# A minibinder against an ECF sigma factor from Micromonospora

The binder covers a largely helical surface of an RNA polymerase sigma-70 factor of the ECF subfamily, from Micromonospora. This surface is rich in leucine, with tyrosine and charged side chains among the nonpolar ones. All structures and binding outcomes here are computed predictions, and none comes from an experiment.

Target sequence: MDADEFETFVRDSAPALRRYARAVTADPDQAEELLQQTYVRMATAWHRLVAEGGPLTYAKLTMVRLHVSRLRTIVRRARSTPAASPSAATDDVDRLRRLLAGLSPLQRVVLVMTYLNDLDDESIAAAIGRRPATVRSLRHRALLGAGLPIVRVRAEREVAG

Starting minibinder, 63 residues: MKSKNFKSPGIAFLAEAINEGLLDVEQAERAFKKLIKYYKDVGDEEYAEEVEENFEEWKEEQQ

The two are predicted to dock like this:
């Protein structure tokens, strides 16, 4: 087994996979744990991954599966971050932060898999253990603006009705 | 992508991901096309055009 090839892959992929893990978790500490767990899984399977191809794709899917598994756990690490989040947010920064806070963890996963991994609904559903219809609903809600698309649809139905 | 009044957390997420360099130009183009199609499908042509303009501005900045 070529341990030098794995070490090279880790060095070359870590910056990109760390950013990906942060997109998945929205938490730098959880992202580092997720990245480390992913590499442990890859080290064990490296020979197979080289033979099959696509170690980067395997890494991204593994991260999502590990993250979804952790979301199911009833015991969660308490956030011990100081409450001193800067209150110096401007109107734009505060608005963006509130919009991002509106994403559930699973909605975030679906957006990552759709737009960053370019996966179809069936593949996403399999990875998160849900039905494709649920994937579509999660994505729809994540992309839905506050009130605008729903309000327009209801107004048109009421007029037509 | 520049700070803007985003309609949904999902759009804000994608804008942040692109600004962090998680997508190359081809990947970003595919993501924006999916986004534009979504907003057209729900009947928000005006926002779909806004998303398209943001993408074209971003793409010019990559040159």
């Amino acid at each position: 087994m070529d341990a030098d090839e794995f070490e090279t892959f880790v060095r070359d992929s870590a910056p990109a996979l760390r950013r990906y893990a942060r997109a998945v978790t929205a938490d730098p500490d959880q992202a580092e744990e997720l990245l480390q767990q992913t590499y442990v899984r890859m080290a064990t399977a490296w020979h197979r991954l080289v033979a099959e191809g696509g170690p980067l794709t395997y890494a991204k899917l593994t991260m999502v599966r590990l993250h979804v598994s952790r979301l199911r756990t009833i015991v969660r690490r308490a956030r011990s971050t100081p409450a001193a989040s800067p209150s110096a947010a401007t109107d734009d920064v505060d608005r963006l932060r509130r919009l991002l806070a509106g994403l559930s963890p699973l909605q975030r996963v679906v957006l990552v898999m759709t737009y960053l991994n370019d996966l179809d609904d069936e593949s996403i559903a399999a990875a998160i253990g849900r039905r494709p219809a649920t994937v579509r609903s999660l994505r729809h809600r994540a992309l839905l603006g506050a009130g605008l698309p729903i309000v327009r649809v209801r107004a048109e139905r009421e007029v037509a009705g | 992508m520049k700070s803007k009044n985003f309609k949904s957390p999902g759009i804000a997420f994608l804008a942040e991901a692109i600004n962090e360099g998680l997508l190359d130009v081809e990947q970003a183009e595919r993501a924006f096309k999916k986004l534009i199609k979504y907003y057209k499908d729900v009947g928000d042509e005006e926002y779909a055009e806004e998303v398209e303009e943001n993408f074209e501005e971003w793409k010019e900045e990559q040159q």

Initially, the binder's first helix lies against target Leu99, Leu100 and Leu111, and its second against target Tyr115, Asp118 and Leu143. Each candidate is made from, and compared with, the best design so far, called the working design.

## 1. Phe13Glu

Phe13Glu, in the binder's first helix, ranks far lower. The phenylalanine rests among target Ala23, Leu100, Leu111 and Val112, whereas the glutamate variant has no reliably predicted placement. Burying a charge among these nonpolar groups is probably too costly.

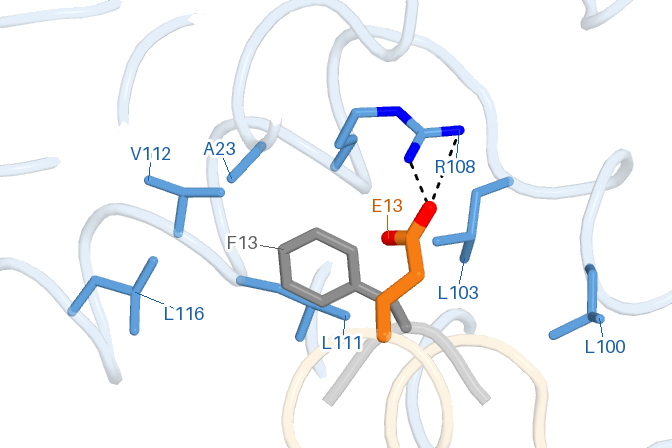
Phe13Glu near target Ala23, Leu100, Leu111 and Val112, with the old side chain gray, the new one orange and target residues blue. Here and below, any dashes link polar atoms that lie close in one sampled model; some don't hold up in repeat predictions, and the text doesn't count them.

## 2. Lys34Trp

In the second helix, Lys34Trp is expected to hurt badly. The lysine lies along target Tyr115, hydrogen-bonds to the Thr114 backbone and forms a salt bridge with Asp118. With tryptophan, no dependable complex emerges, plausibly because a bulky neutral ring cannot replace a flexible chain with a charged tip.

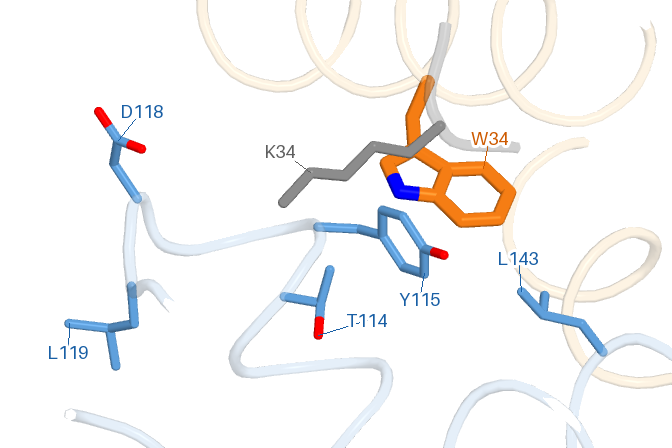
Lys34Trp beside target Thr114, Tyr115 and Asp118.

## 3. Gly10Leu

Predicted binding is reduced by Gly10Leu. This first-helix glycine makes a backbone-to-backbone hydrogen bond with target Ala142. Leucine instead meets target Tyr115, the binder shifts, and its Ser8 loses hydrogen bonds to the target backbone at Ala142 and Leu143. Having no side chain here seems to permit the close approach.

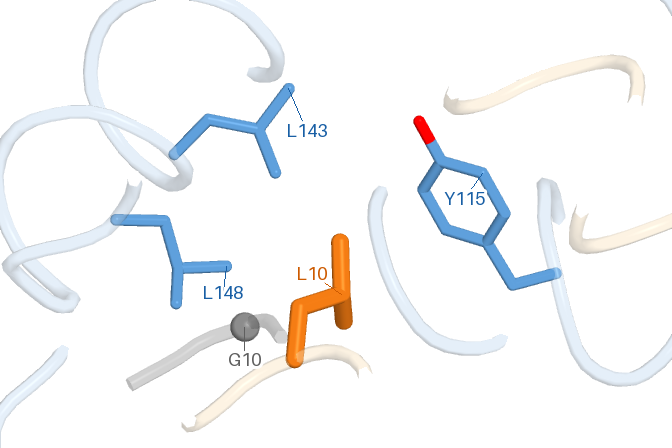
Gly10Leu near target Tyr115, Leu143 and Leu148, with the old binder laid onto the new pose.

## 4. Pro9Leu, Gly10Leu and Arg30Lys

Together, Pro9Leu, Gly10Leu and Arg30Lys rank far worse. In the working design, Pro9 touches target Leu99, Gly102 and Leu103, and binder Arg30 pairs with target Asp118. The candidate's placement is too uncertain to give new contacts. Gly10Leu is unfavorable alone, but the other mutations' shares cannot be separated.

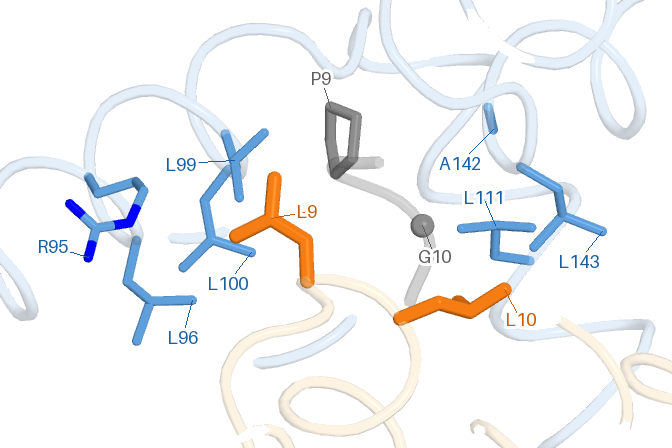
Pro9Leu and Gly10Leu laid onto the earlier pose, near target Leu99, Ala142 and Leu143.

## 5. Glu16Trp, Ala17Asp and Ala31Met

The candidate with Glu16Trp, Ala17Asp and Ala31Met underperforms severely in silico. Binder Glu16 and Ala17 only graze target Leu100 and Leu116, respectively, while binder Ala31 sits against target Tyr115. No convincing arrangement is found after mutation. Crowding or a carboxylate beside leucine could be responsible, but neither is tested alone.

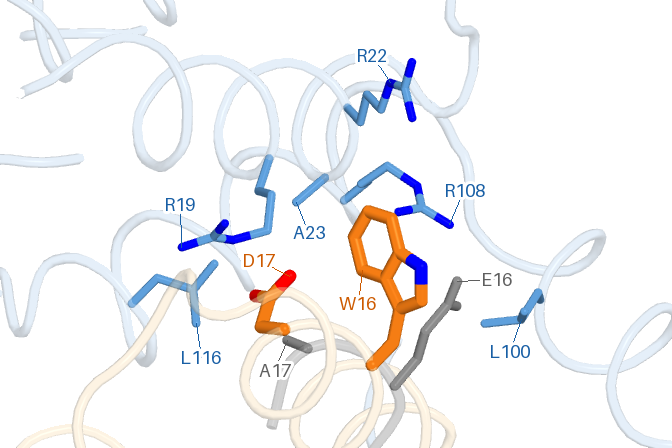
Glu16Trp and Ala17Asp laid onto the earlier pose, near target Leu100 and Leu116.

## 6. Lys34Val

Lys34Val ranks lower. Valine keeps contact with target Tyr115 and reaches Leu143, but cannot bond to Thr114 or Asp118. The binder moves, its Ala31 and Leu35 leave target Tyr115, and its Asp24 approaches the like charge of target Asp118. Nonpolar contact apparently does not make up for the lysine's polar interactions.

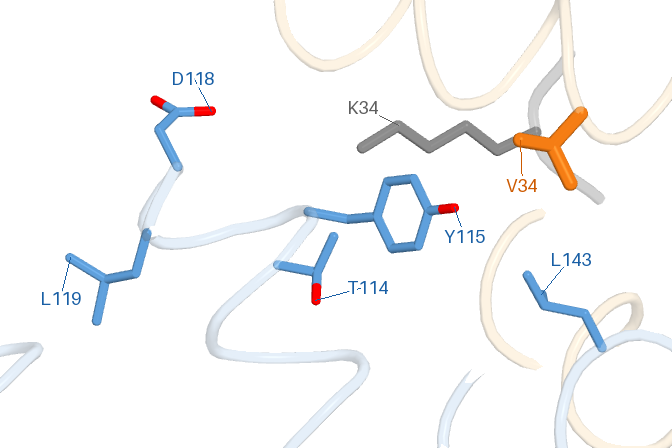
Lys34Val beside target Thr114, Tyr115, Asp118 and Leu143.

## 7. Phe6Tyr, Leu23Tyr and Tyr39Phe

Combining Phe6Tyr, Leu23Tyr and Tyr39Phe is expected to hurt. In the binder's loops, position 6 loses its hold on target Leu96, while position 23 still meets target Leu116. In the second helix, position 39 sheds its hydroxyl and trades a hydrogen bond to the target Leu143 backbone for contact with Leu144. Either loss may contribute.

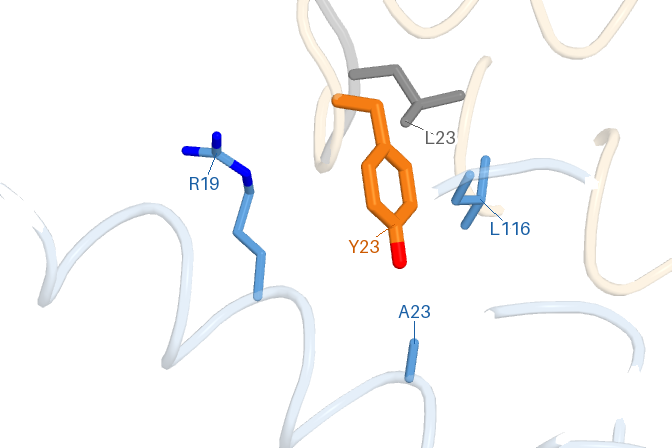
Leu23Tyr near target Arg19, Ala23 and Leu116, with the old binder laid onto the new pose.

## 8. Lys34Tyr and Gly43Glu

With Lys34Tyr and Gly43Glu, predicted binding is greatly reduced. Binder Gly43, in a loop, has no lasting target contact, and the candidate cannot be placed with confidence. Losing the lysine's polar bonds is the likelier cause, given the earlier replacements, although Gly43Glu is not excluded.

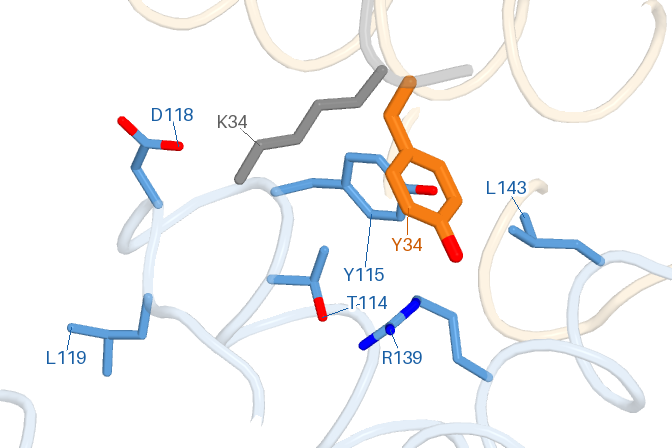
Lys34Tyr laid onto the earlier pose, beside target Thr114, Tyr115 and Asp118.

## 9. Ser8Met, Pro9Ala and Leu35Gln

Ser8Met, Pro9Ala and Leu35Gln jointly rank worse. Methionine loses the serine's hydrogen bonds, alanine leaves the proline's site around target Leu99, and glutamine keeps target Tyr115 but not Leu143. The shifted binder also loses the bond from Gly10 to target Ala142. No single loss can be blamed, and the starting sequence remains the working design.

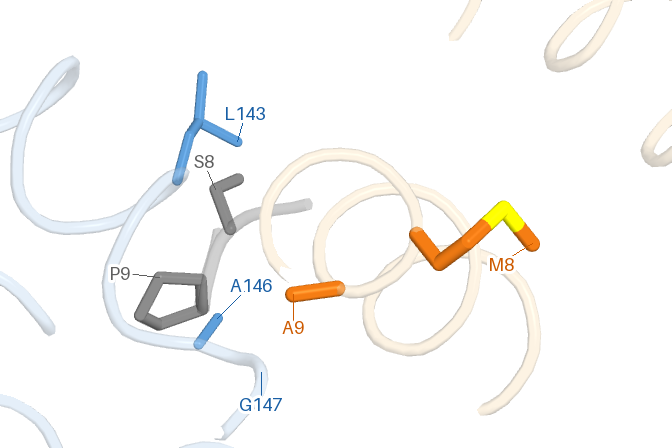
Pro9Ala and Ser8Met near target Leu143, Ala146 and Gly147, with the old binder laid onto the new pose.

## 10. Pro9Leu

Alone, Pro9Leu ranks higher and enters the working design. Leucine retains target Leu99 and Leu103 and extends to Leu100, Leu111 and Leu148. The binder resettles, bringing its Phe13 against target Leu96 and Tyr115 while its Ser8 loses hydrogen bonds to the target backbone. Fuller nonpolar packing appears to outweigh that loss.

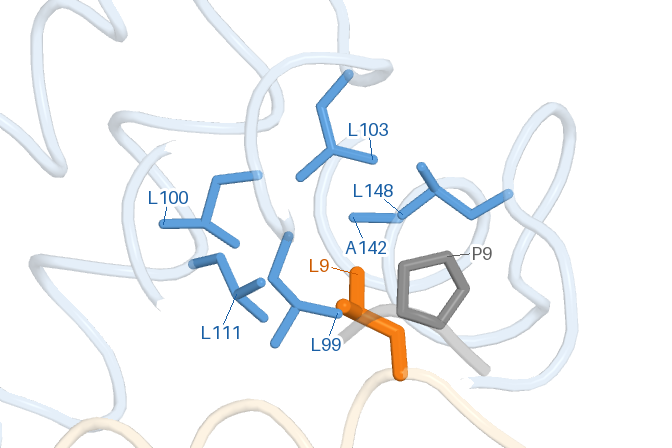
Pro9Leu among target Leu99, Leu100, Leu103 and Leu111, with the old binder laid onto the new pose.

## 11. Glu16Met and Leu22Asn

Glu16Met with Leu22Asn improves predicted binding, and both are carried forward. In the first helix, glutamate lies against target Arg95 and Leu96; methionine spans Val93, Leu96, Arg97 and Leu100, a mostly nonpolar patch that should suit it. In the following loop, leucine touches target Ala16 and Arg19; asparagine hydrogen-bonds to the backbone of target Arg19 and Tyr20. The binder shifts again, and either mutation may supply the gain.

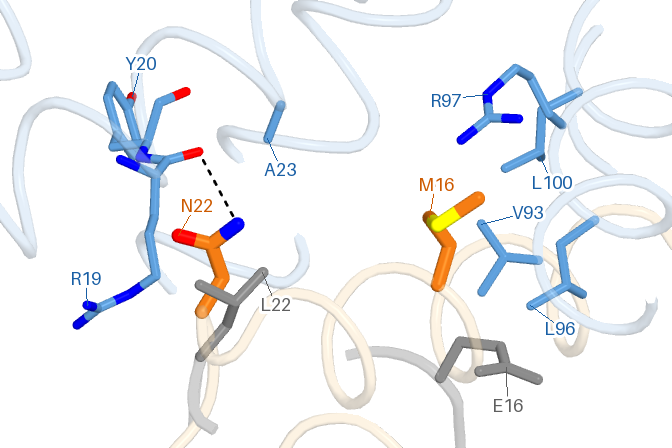
Glu16Met and Leu22Asn with target Arg19, Tyr20, Val93, Leu96 and Leu100.

## 12. Ser3Leu, Phe6Met and Leu9Pro

The set Ser3Leu, Phe6Met and Leu9Pro underperforms in silico. Binder position 3 gives up hydrogen bonds to target Asp92 without finding another partner, while methionine touches target Leu96 and Leu99. Proline resumes its original contacts, and binder Phe13 loses target Leu100 and Tyr115. Undoing Pro9Leu is a plausible cause, though it is not isolated here.

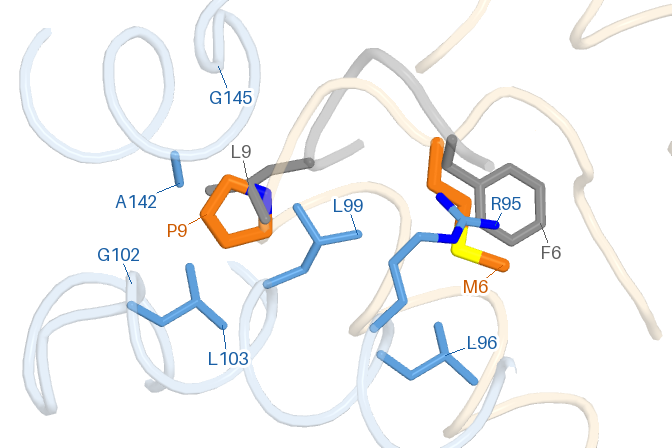
Leu9Pro and Phe6Met near target Leu96, Leu99, Gly102 and Leu103.

## 13. Ser3Leu, Val25Ala and Glu45Gln

Ser3Leu, Val25Ala and Glu45Gln together outperform the working design in silico, and all are kept. This time Leu3, in the binder's opening loop, replaces the serine's bonds to target Asp92 with packing against Val93 and Leu96. Binder positions 25 and 45, both helical, have no persistent target contact before or after. The new packing may explain the gain, but indirect effects from the other mutations remain possible.

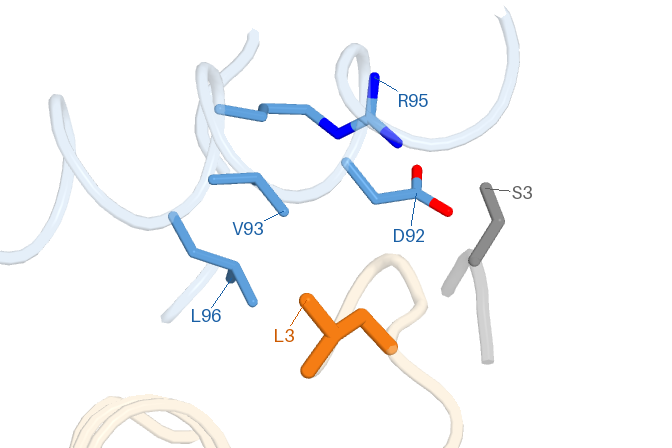
Ser3Leu beside target Asp92, Val93 and Leu96.

## 14. Lys4His and Tyr38Asn

Lys4His with Tyr38Asn leaves predicted binding essentially unchanged, and neither is adopted. Either residue at binder position 4 only brushes target Leu96. In the second helix, tyrosine hydrogen-bonds to target His140 and leans on Leu143, whereas asparagine bonds to target Tyr115. The new bond may offset what is lost.

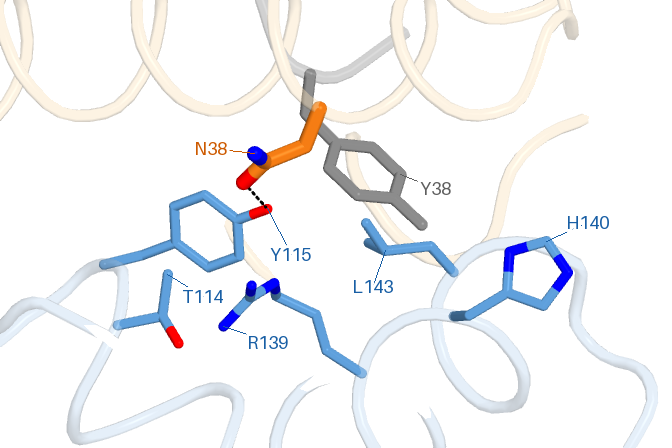
Tyr38Asn near target Tyr115, His140 and Leu143.

## 15. Leu3Lys and Tyr38Arg

The pair Leu3Lys and Tyr38Arg ranks much lower. Lysine abandons target Val93 and Leu96 and scarcely reaches Asp92. Arginine loses target His140 and Leu143 and lies against the positively charged Arg139. Lost packing and charge repulsion could both contribute.

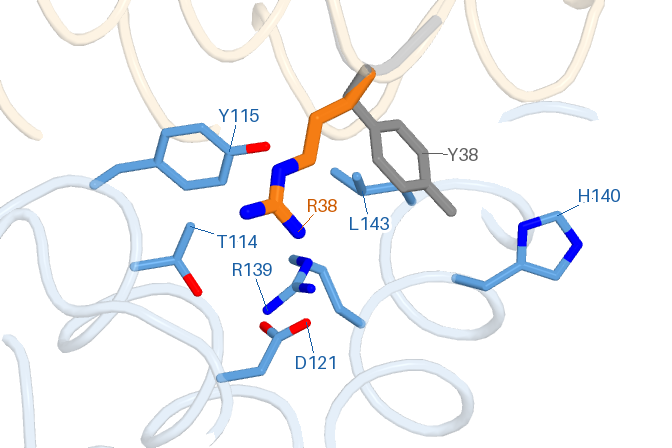
Tyr38Arg near target Arg139, His140 and Leu143.

## 16. Leu9Trp

Leu9Trp sharply reduces predicted binding. The leucine sits against target Leu100 and Leu103. Tryptophan keeps these, adds target Gly102, Ala142, Gly145 and Leu148, and hydrogen-bonds to the Leu99 backbone. The contacts do not explain the decline, though the ring may be too large to fit without strain.

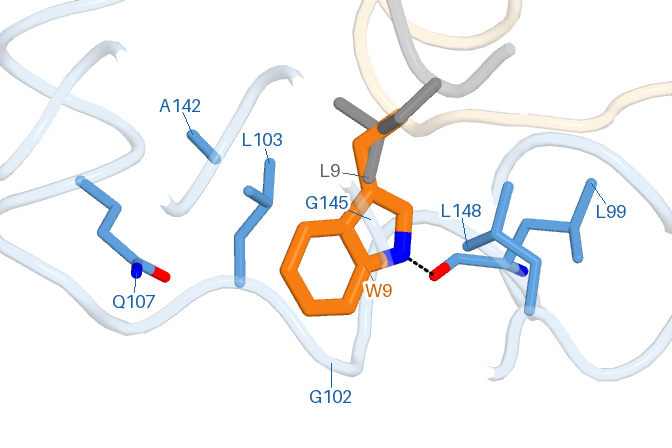
Leu9Trp among target Leu99, Leu103, Ala142 and Leu148.

## The resulting design

Candidate 13 is the best overall and ranks far higher than the start, with a confidently predicted interface. It carries Ser3Leu, Pro9Leu, Glu16Met, Leu22Asn, Val25Ala and Glu45Gln.

Final sequence: MKLKNFKSLGIAFLAMAINEGNLDAEQAERAFKKLIKYYKDVGDQEYAEEVEENFEEWKEEQQ

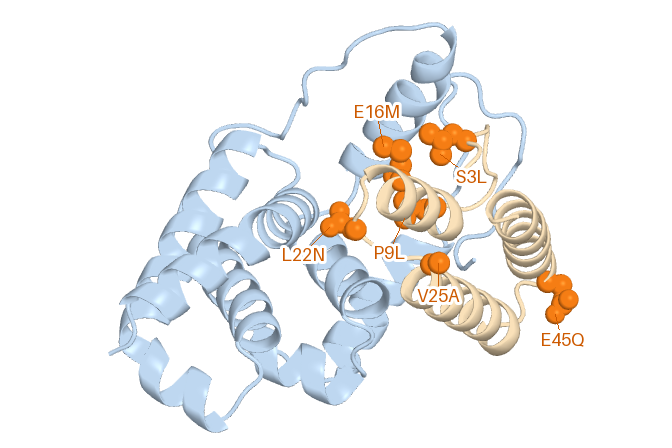
The final complex, with the target pale blue, the binder pale orange and side chains that differ from the start as orange spheres.

## What this target wants from a binder

The predictions favor nonpolar side chains over the target's leucine-rich surface from Val93 to Leu116. Binder Phe13 and Leu9 have the most direct support, with leucine preferred to both proline and tryptophan at position 9. Binder Leu3 and Met16 extend this packing and Asn22 bonds to the target backbone, although each is supported only in combination.

Along the binder's second helix, the predictions favor Lys34, which both packs against target Tyr115 and pairs with Asp118. Binder Arg30, Ala31, Leu35 and Tyr39 complete this face, and position 38 appears to accept either tyrosine or asparagine as a neutral hydrogen-bonding group.

On the binder, they disfavor a negative charge at 13, leucine in place of Gly10, and aromatic or nonpolar replacements for Lys34. Less certainly, they also argue against positive charge at 3, where packing is lost, and at 38, beside target Arg139.